Changing a nanobody against a Gudongella ACT domain-containing protein

The target is an ACT domain-containing protein from Gudongella: MTKTLHAMVKNGPESLMRITGLMKRRGCEVKSLRLELDEDSSMSTLVITLGANDDEMDNIIMQMRRFQDVFQLIEKYN

The starting binder is a nanobody, numbered sequentially like the target: EVQLVESGGGLVQPGGSLRLSCAASGRTFSILGMGWFRQAPGKGRELVASIYSEGGRTYYPDSVEGRFTISRDNAKRMVYLQMNSLRAEDTAVYYCAAAVLTESGPKWSYWGQGTQVTVSS

Here is the predicted structure of the unmutated complex.
Amino acid sequence: MTKTLHAMVKNGPESLMRITGLMKRRGCEVKSLRLELDEDSSMSTLVITLGANDDEMDNIIMQMRRFQDVFQLIEKYN
Amino acid sequence: EVQLVESGGGLVQPGGSLRLSCAASGRTFSILGMGWFRQAPGKGRELVASIYSEGGRTYYPDSVEGRFTISRDNAKRMVYLQMNSLRAEDTAVYYCAAAVLTESGPKWSYWGQGTQVTVSS
Repeated sequence: MTKTLHAMVKNGPESLMRITGLMKRRGCEVKSLRLELDEDSSMSTLVITLGANDDEMDNIIMQMRRFQDVFQLIEKYN
Repeated sequence: EVQLVESGGGLVQPGGSLRLSCAASGRTFSILGMGWFRQAPGKGRELVASIYSEGGRTYYPDSVEGRFTISRDNAKRMVYLQMNSLRAEDTAVYYCAAAVLTESGPKWSYWGQGTQVTVSS
């Protein structure tokens, strides 16, 4: 399955390392990834599109919600 | 469409306490969460507390964990920051902010004018 996830993260590069590390450990396909700094808040918006089976996807989303540097994780259809 | 007004800043001695308030008005139904940021001169804004609208989950960075507490009163549309055990390094302008979902994802889109907190002997 394919899902696009949106998150706000405190330290963009550090969060990216953790998230991509999780993707590698789970064998998840990363179809696209964007990280944009919001200078007003000094936080970043992360948009990542993943491919995984249904069980793997649920696990990945649950693990990402546990990262302290992820403020808000939102799933988008398509 | 969302207006935020902070109050409660001032001068306080080290070890002291201060409570900031944030009144939210306008079209508040789209707010994902509220947060408090601070900005010292020459630095970027730093998130020091946040609270989700759904479920009320909170977040604090290590620099303030155990000293600062965010809370909300939904009936009054108020968000508060209780700051205890204040230190000189807490001196900053404190901003209330609201996060909403934009086309580019969630973003801190609305900001108050800021309230000065000065911790000095």

The structures and binding effects described here, however plausible, are computed predictions and have not been measured.

In predicted binding, is E to D at position 54, in the binder's CDR2, an improvement or a regression? Neither; it performs on par. The change keeps the negative charge on a shorter side chain, and neither version can be placed reliably on the target. The starting sequence remains the working design.

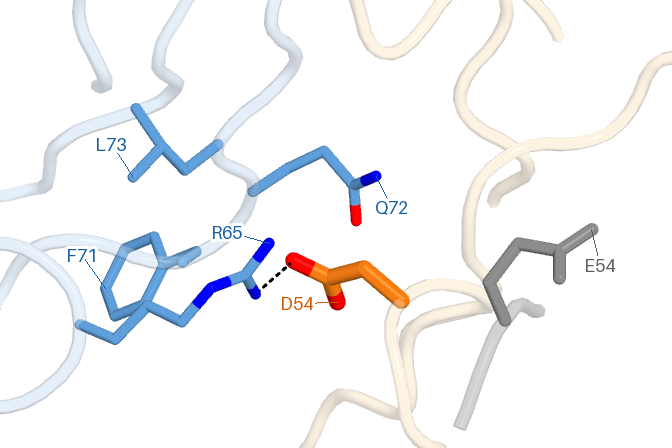
E to D at position 54, with the old binder laid onto the new pose, the old side chain gray, the new one orange, and target R65, F71, Q72 and L73 blue. Dashes in these pictures mark polar contacts in a single prediction; the text follows the consensus of the predictions, so the two can differ.

True or false: S to A at position 104, in CDR3, is predicted to outperform the working design. False, the two tie. Removing the hydroxyl leaves the binder's placement uncertain, so there are no contacts to interpret.

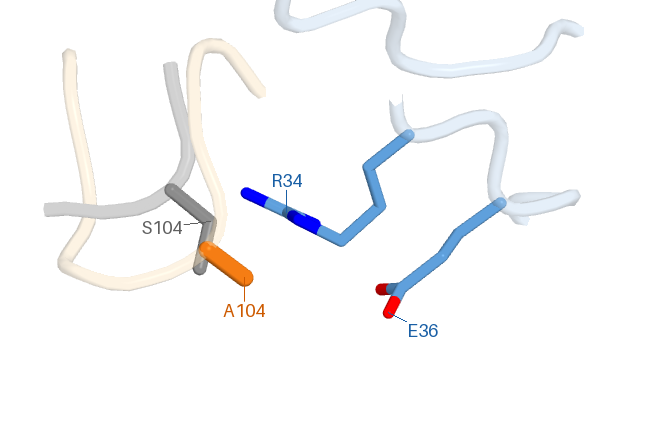
S to A at position 104, with target R34 and E36.

If Y to W at position 59 goes into CDR2, is the modelled complex more or less stable? About equally stable. A larger aromatic ring offers more surface, but the binder still finds no definite position.

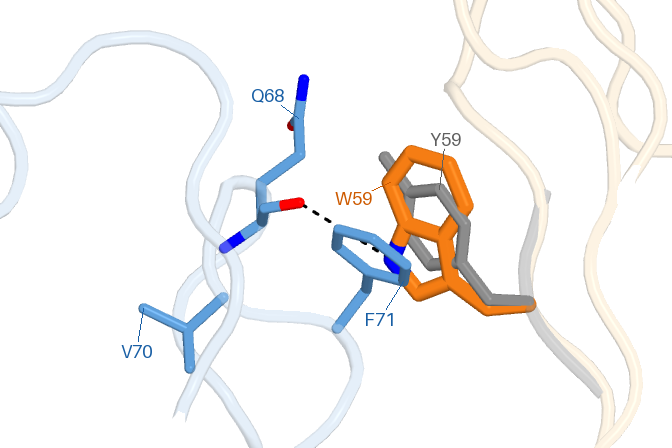
Y to W at position 59, with the old binder laid onto the new pose, beside target Q68, V70 and F71.

Is a gain, a loss or no difference predicted from Y to L at position 52, in CDR2? No difference. Neither the phenol ring nor the branched aliphatic side chain yields a trustworthy arrangement on the target.

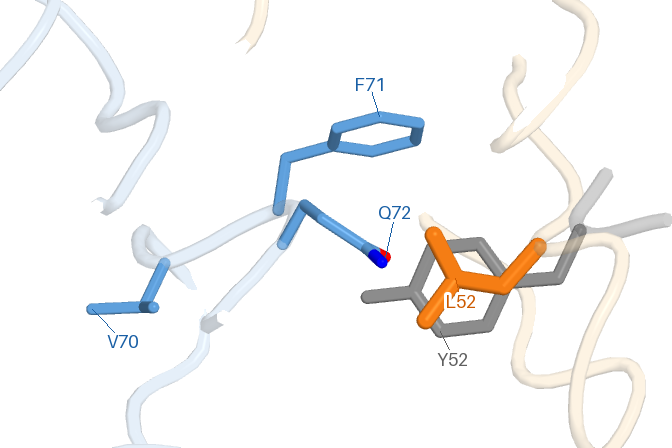
Y to L at position 52, with target V70, F71 and Q72.

Does Y to H at position 59 improve or weaken predicted binding? Neither; it is on par. The smaller, more polar ring leaves the docking unresolved, just as the larger one does.

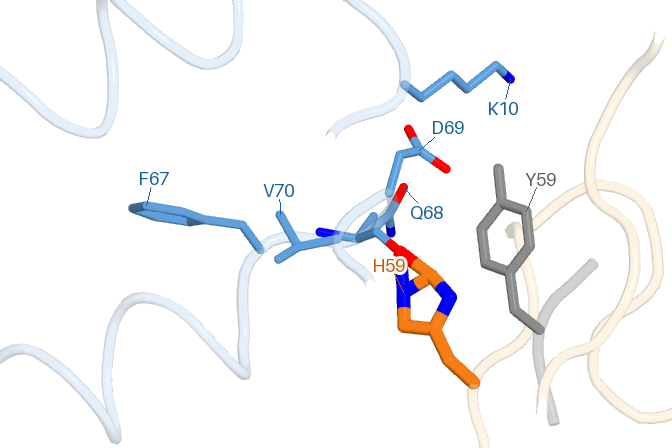
Y to H at position 59, with target K10, F67, Q68, D69 and V70.

True or false: A to F at position 99, in CDR3, is expected to bind better than the working design. False, they are about level. Adding a phenyl ring near the start of the loop does not settle where the binder sits.

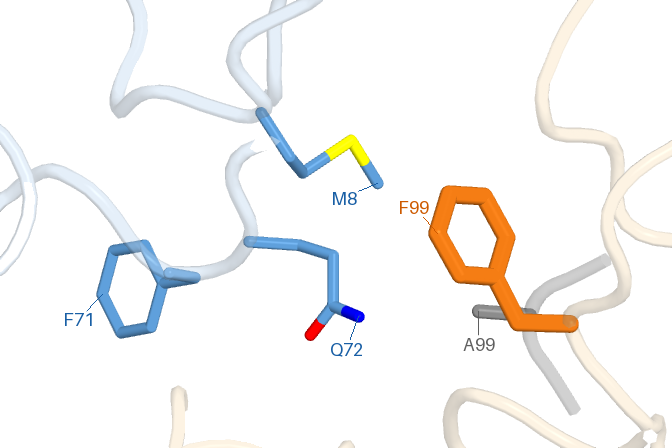
A to F at position 99, with target M8, F71 and Q72.

With S to N at position 104, is the computed complex more or less stable? About equally stable. The amide offers more ways to hydrogen bond than serine does, yet no dependable interface emerges.

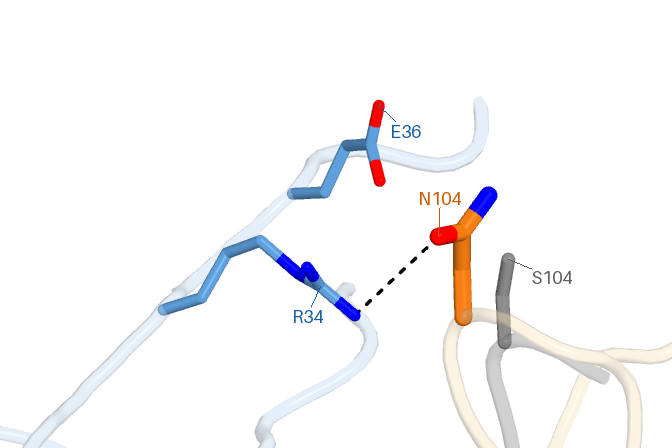
S to N at position 104, with target R34 and E36.

Does P to S at position 106, in CDR3, bring a predicted gain, a loss or neither? A loss. Both placements are uncertain, so contacts cannot explain it. One possibility is that this position prefers a nonpolar side chain to a small polar one. The working design is still the starting sequence.

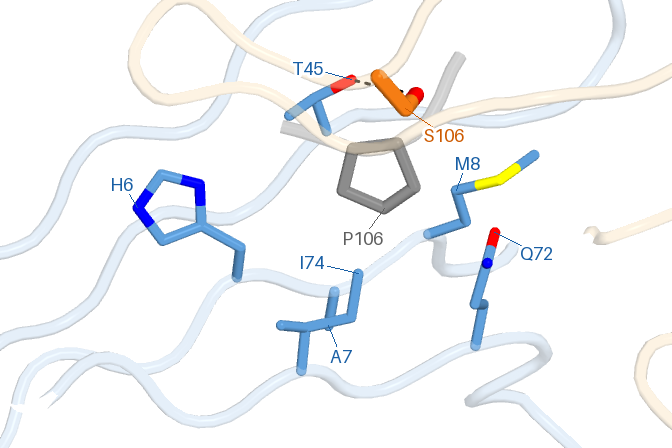
P to S at position 106, with target H6, A7, M8, T45, Q72 and I74.

For predicted binding, is Y to F at position 52 an improvement or a regression? An improvement. The binder, previously without a reliable placement, now rests F52 against M8, F71 and Q72 on the target's strands. Only a hydroxyl has been removed, which suggests that the largely nonpolar surface of target M8 and F71 suits a ring without a polar tip. This variant becomes the working design.

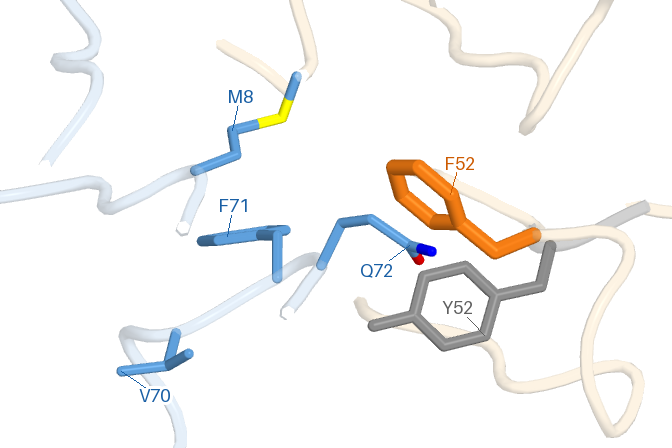
Y to F at position 52, with target M8, V70, F71 and Q72.

True or false: P to I at position 106 is predicted to outperform the working design. True, and by a wide margin. Proline lies against target H6, A7, M8, Q72 and I74. Isoleucine keeps all but I74 and adds a hydrogen bond from its backbone to target T45. Unlike proline, it has a backbone NH to donate. So does serine, which fares worse in the starting sequence, so the branched nonpolar side chain probably matters too.

The binder's framework also engages D40, in a target helix: F37 leans on it, R45 forms a salt bridge, and L47 makes a hydrogen bond between backbones. Meanwhile binder L47 leaves target F71, binder L101 leaves target I74, and binder G105 loses its backbone hydrogen bond to target H6. The benefit may partly reflect this wider reseating. I106 joins F52 in the working design.

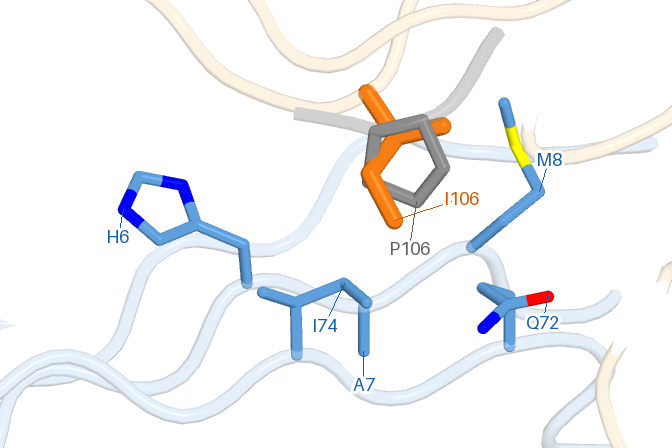
P to I at position 106, with target H6, A7, M8, Q72 and I74.

If W to Y at position 108 goes into CDR3, is the modelled complex more or less stable? Much less stable. Tryptophan only grazes target M8, D38, S41 and M43. Tyrosine brushes D38 and S41 but misses the methionines, and binder K107 stops resting on target T45. Such light contacts hardly explain so large a drop; perhaps the bulky indole also supports the loop's shape. W108 stays.

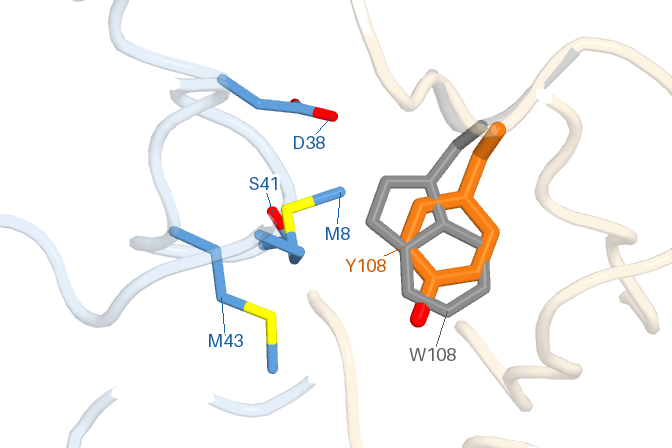
W to Y at position 108, with target M8, D38, S41 and M43.

Gain, loss or no difference in predicted binding from K to Y at position 107, in CDR3? A gain. Lysine forms a salt bridge with target E36 and lies against T45. Tyrosine gives up the charge pairing but hydrogen bonds to target R34 and E36 and presses on E36 and T45, while binder L101 regains target I74. With opposite charges close together on this target strand, a neutral hydroxyl that can donate and accept plausibly fits better than a positive charge. Y107 is carried forward.

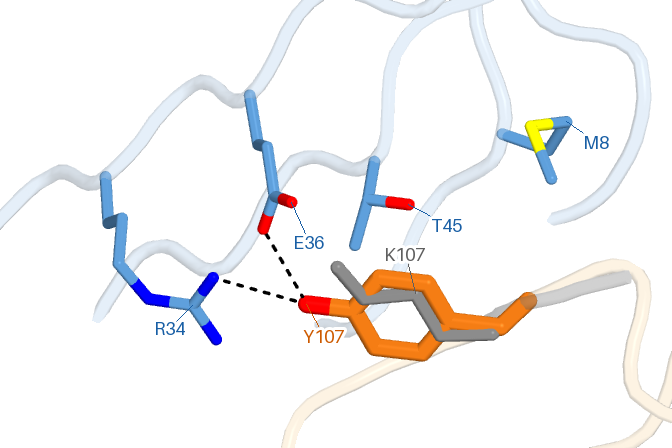
K to Y at position 107, with target M8, R34, E36 and T45.

Is F to L at position 52 a predicted improvement or a regression? A large regression. Phenylalanine now spans target M8, M43, F71 and Q72, whereas leucine reaches only Q72. Binder L47 also loses its hold on target D40 and S41, and binder E54 no longer lies against target R65. New contacts from binder I106 to target I74 and binder W108 to target M8 do not compensate. The patch seems to need a broad, flat ring, and F52 stays.

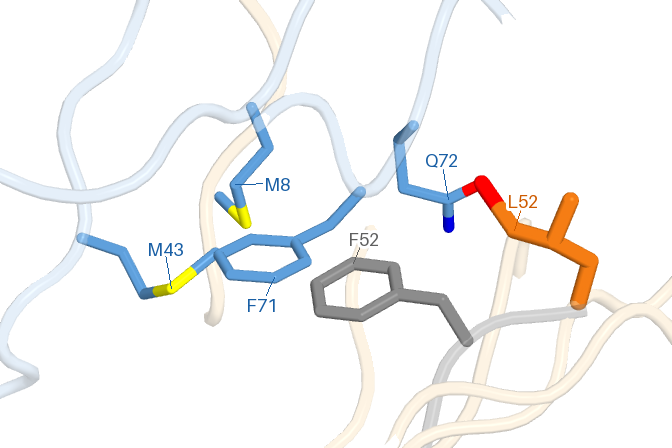
F to L at position 52, with target M8, M43, F71 and Q72.

True or false: S to G at position 53, in CDR2, is expected to outperform the working design. False, the two tie. Either residue just skims target Q72. The neighbouring binder E54 loses its packing and salt bridge with target R65 and a hydrogen bond to Q72, which suggests that these contacts add little on balance. S53 is kept.

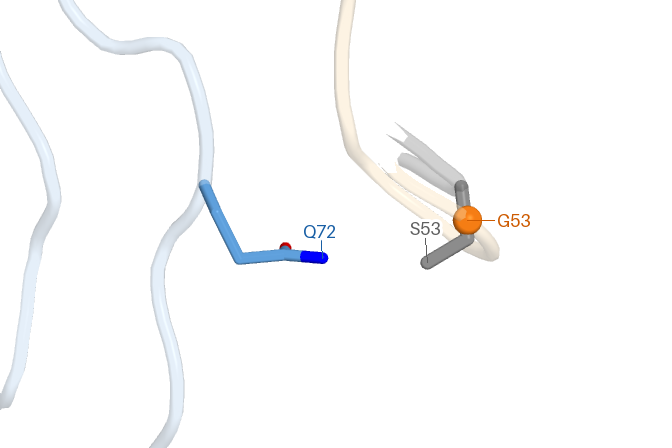
S to G at position 53, with target Q72.

Does S to Q at position 53 make the computed complex more or less stable? It is about equally stable. Despite its length, glutamine makes only the same glancing contact with target Q72, so the side chain here appears to matter little. The working design keeps serine.

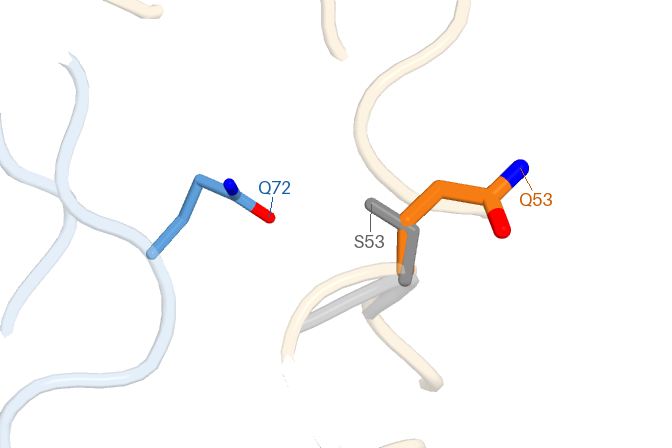
S to Q at position 53, with target Q72.

Is a gain, a loss or no difference expected from F to Y at position 52? A large loss. Tyrosine still meets target M8 and F71 but gives up M43 and Q72. Binder E54 and L101 lose their packing with target R65 and I74 respectively, although binder W108 settles against target M8. The hydroxyl probably sits poorly in this patch and displaces the ring, consistent with the earlier benefit of removing it. F52 remains.

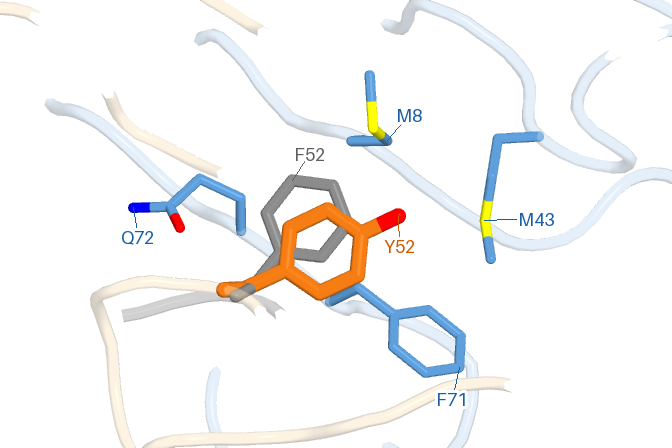
F to Y at position 52, with target M8, M43, F71 and Q72.

In modelled binding, is R to K at position 57, in CDR2, an improvement or a regression? Neither; it performs on par. Both residues hydrogen bond to the backbone of target loop residues F67 and V70 and lie along F71. Lysine also reaches the backbone of target R65, with no evident benefit. Either long, positively charged donor seems to serve, and R57 is retained.

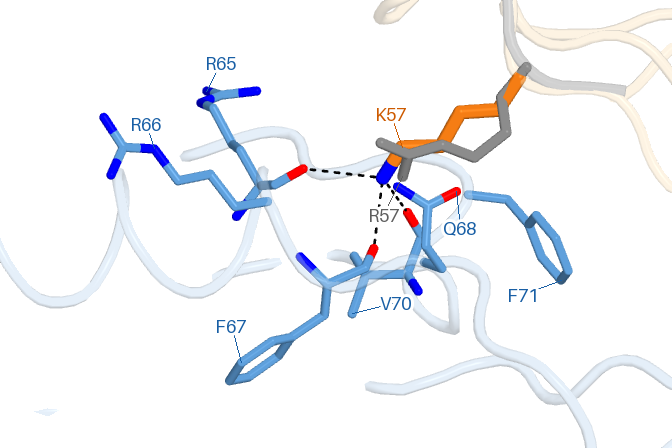
R to K at position 57, with target R65, R66, F67, Q68, V70 and F71.

True or false: Y to D at position 107 is predicted to bind better than the working design. False, it falls far short. Tyrosine engages target R34, E36 and T45, but with aspartate the binder can no longer be placed reliably. A short acidic side chain likely cannot replace the ring's packing and may be repelled by target E36. Y107 stays.

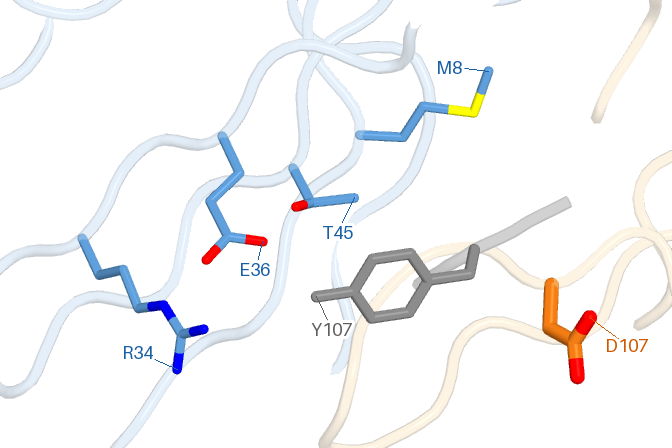
Y to D at position 107, with target M8, R34, E36 and T45.

The best design combines Y to F at position 52, P to I at position 106 and K to Y at position 107. Its interface is modelled with confidence, and it is predicted to bind far better than the start.

Its sequence is: EVQLVESGGGLVQPGGSLRLSCAASGRTFSILGMGWFRQAPGKGRELVASIFSEGGRTYYPDSVEGRFTISRDNAKRMVYLQMNSLRAEDTAVYYCAAAVLTESGIYWSYWGQGTQVTVSS

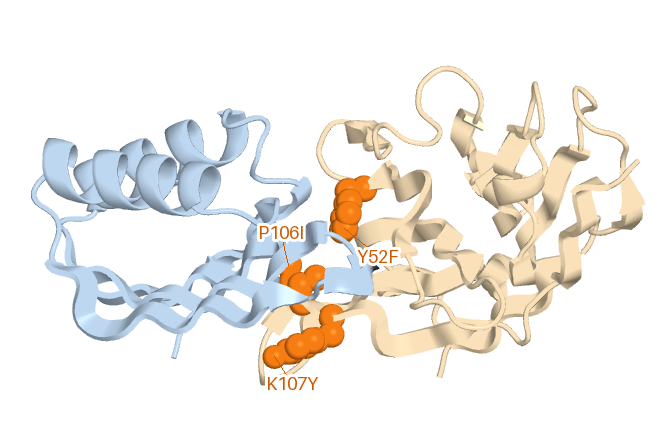
The whole final complex, with the target pale blue, the binder pale orange, and side chains that differ from the start as orange spheres.

Against this target, the predictions favor nonpolar packing on the strands around M8, bordered by hydrogen bonds. Binder position 52 does best with phenylalanine, whose plain ring covers target M8, M43, F71 and Q72. Position 106 favors a branched nonpolar residue, isoleucine, with a backbone free to bond to target T45. Position 107 favors tyrosine, which reaches both target R34 and E36, and position 108 favors the bulk of tryptophan.

Around this core, the modelled interface has binder F37, R45 and L47 gathered at target D40, and arginine or lysine at binder position 57 bonding to the target's loop backbone. Position 53 appears tolerant, while the ties at 54, 59, 99 and 104 come from binders with no settled placement and say little about a formed interface. The predictions argue against leucine or tyrosine at 52, serine or proline at 106, a charge at 107, especially aspartate, and tyrosine at 108.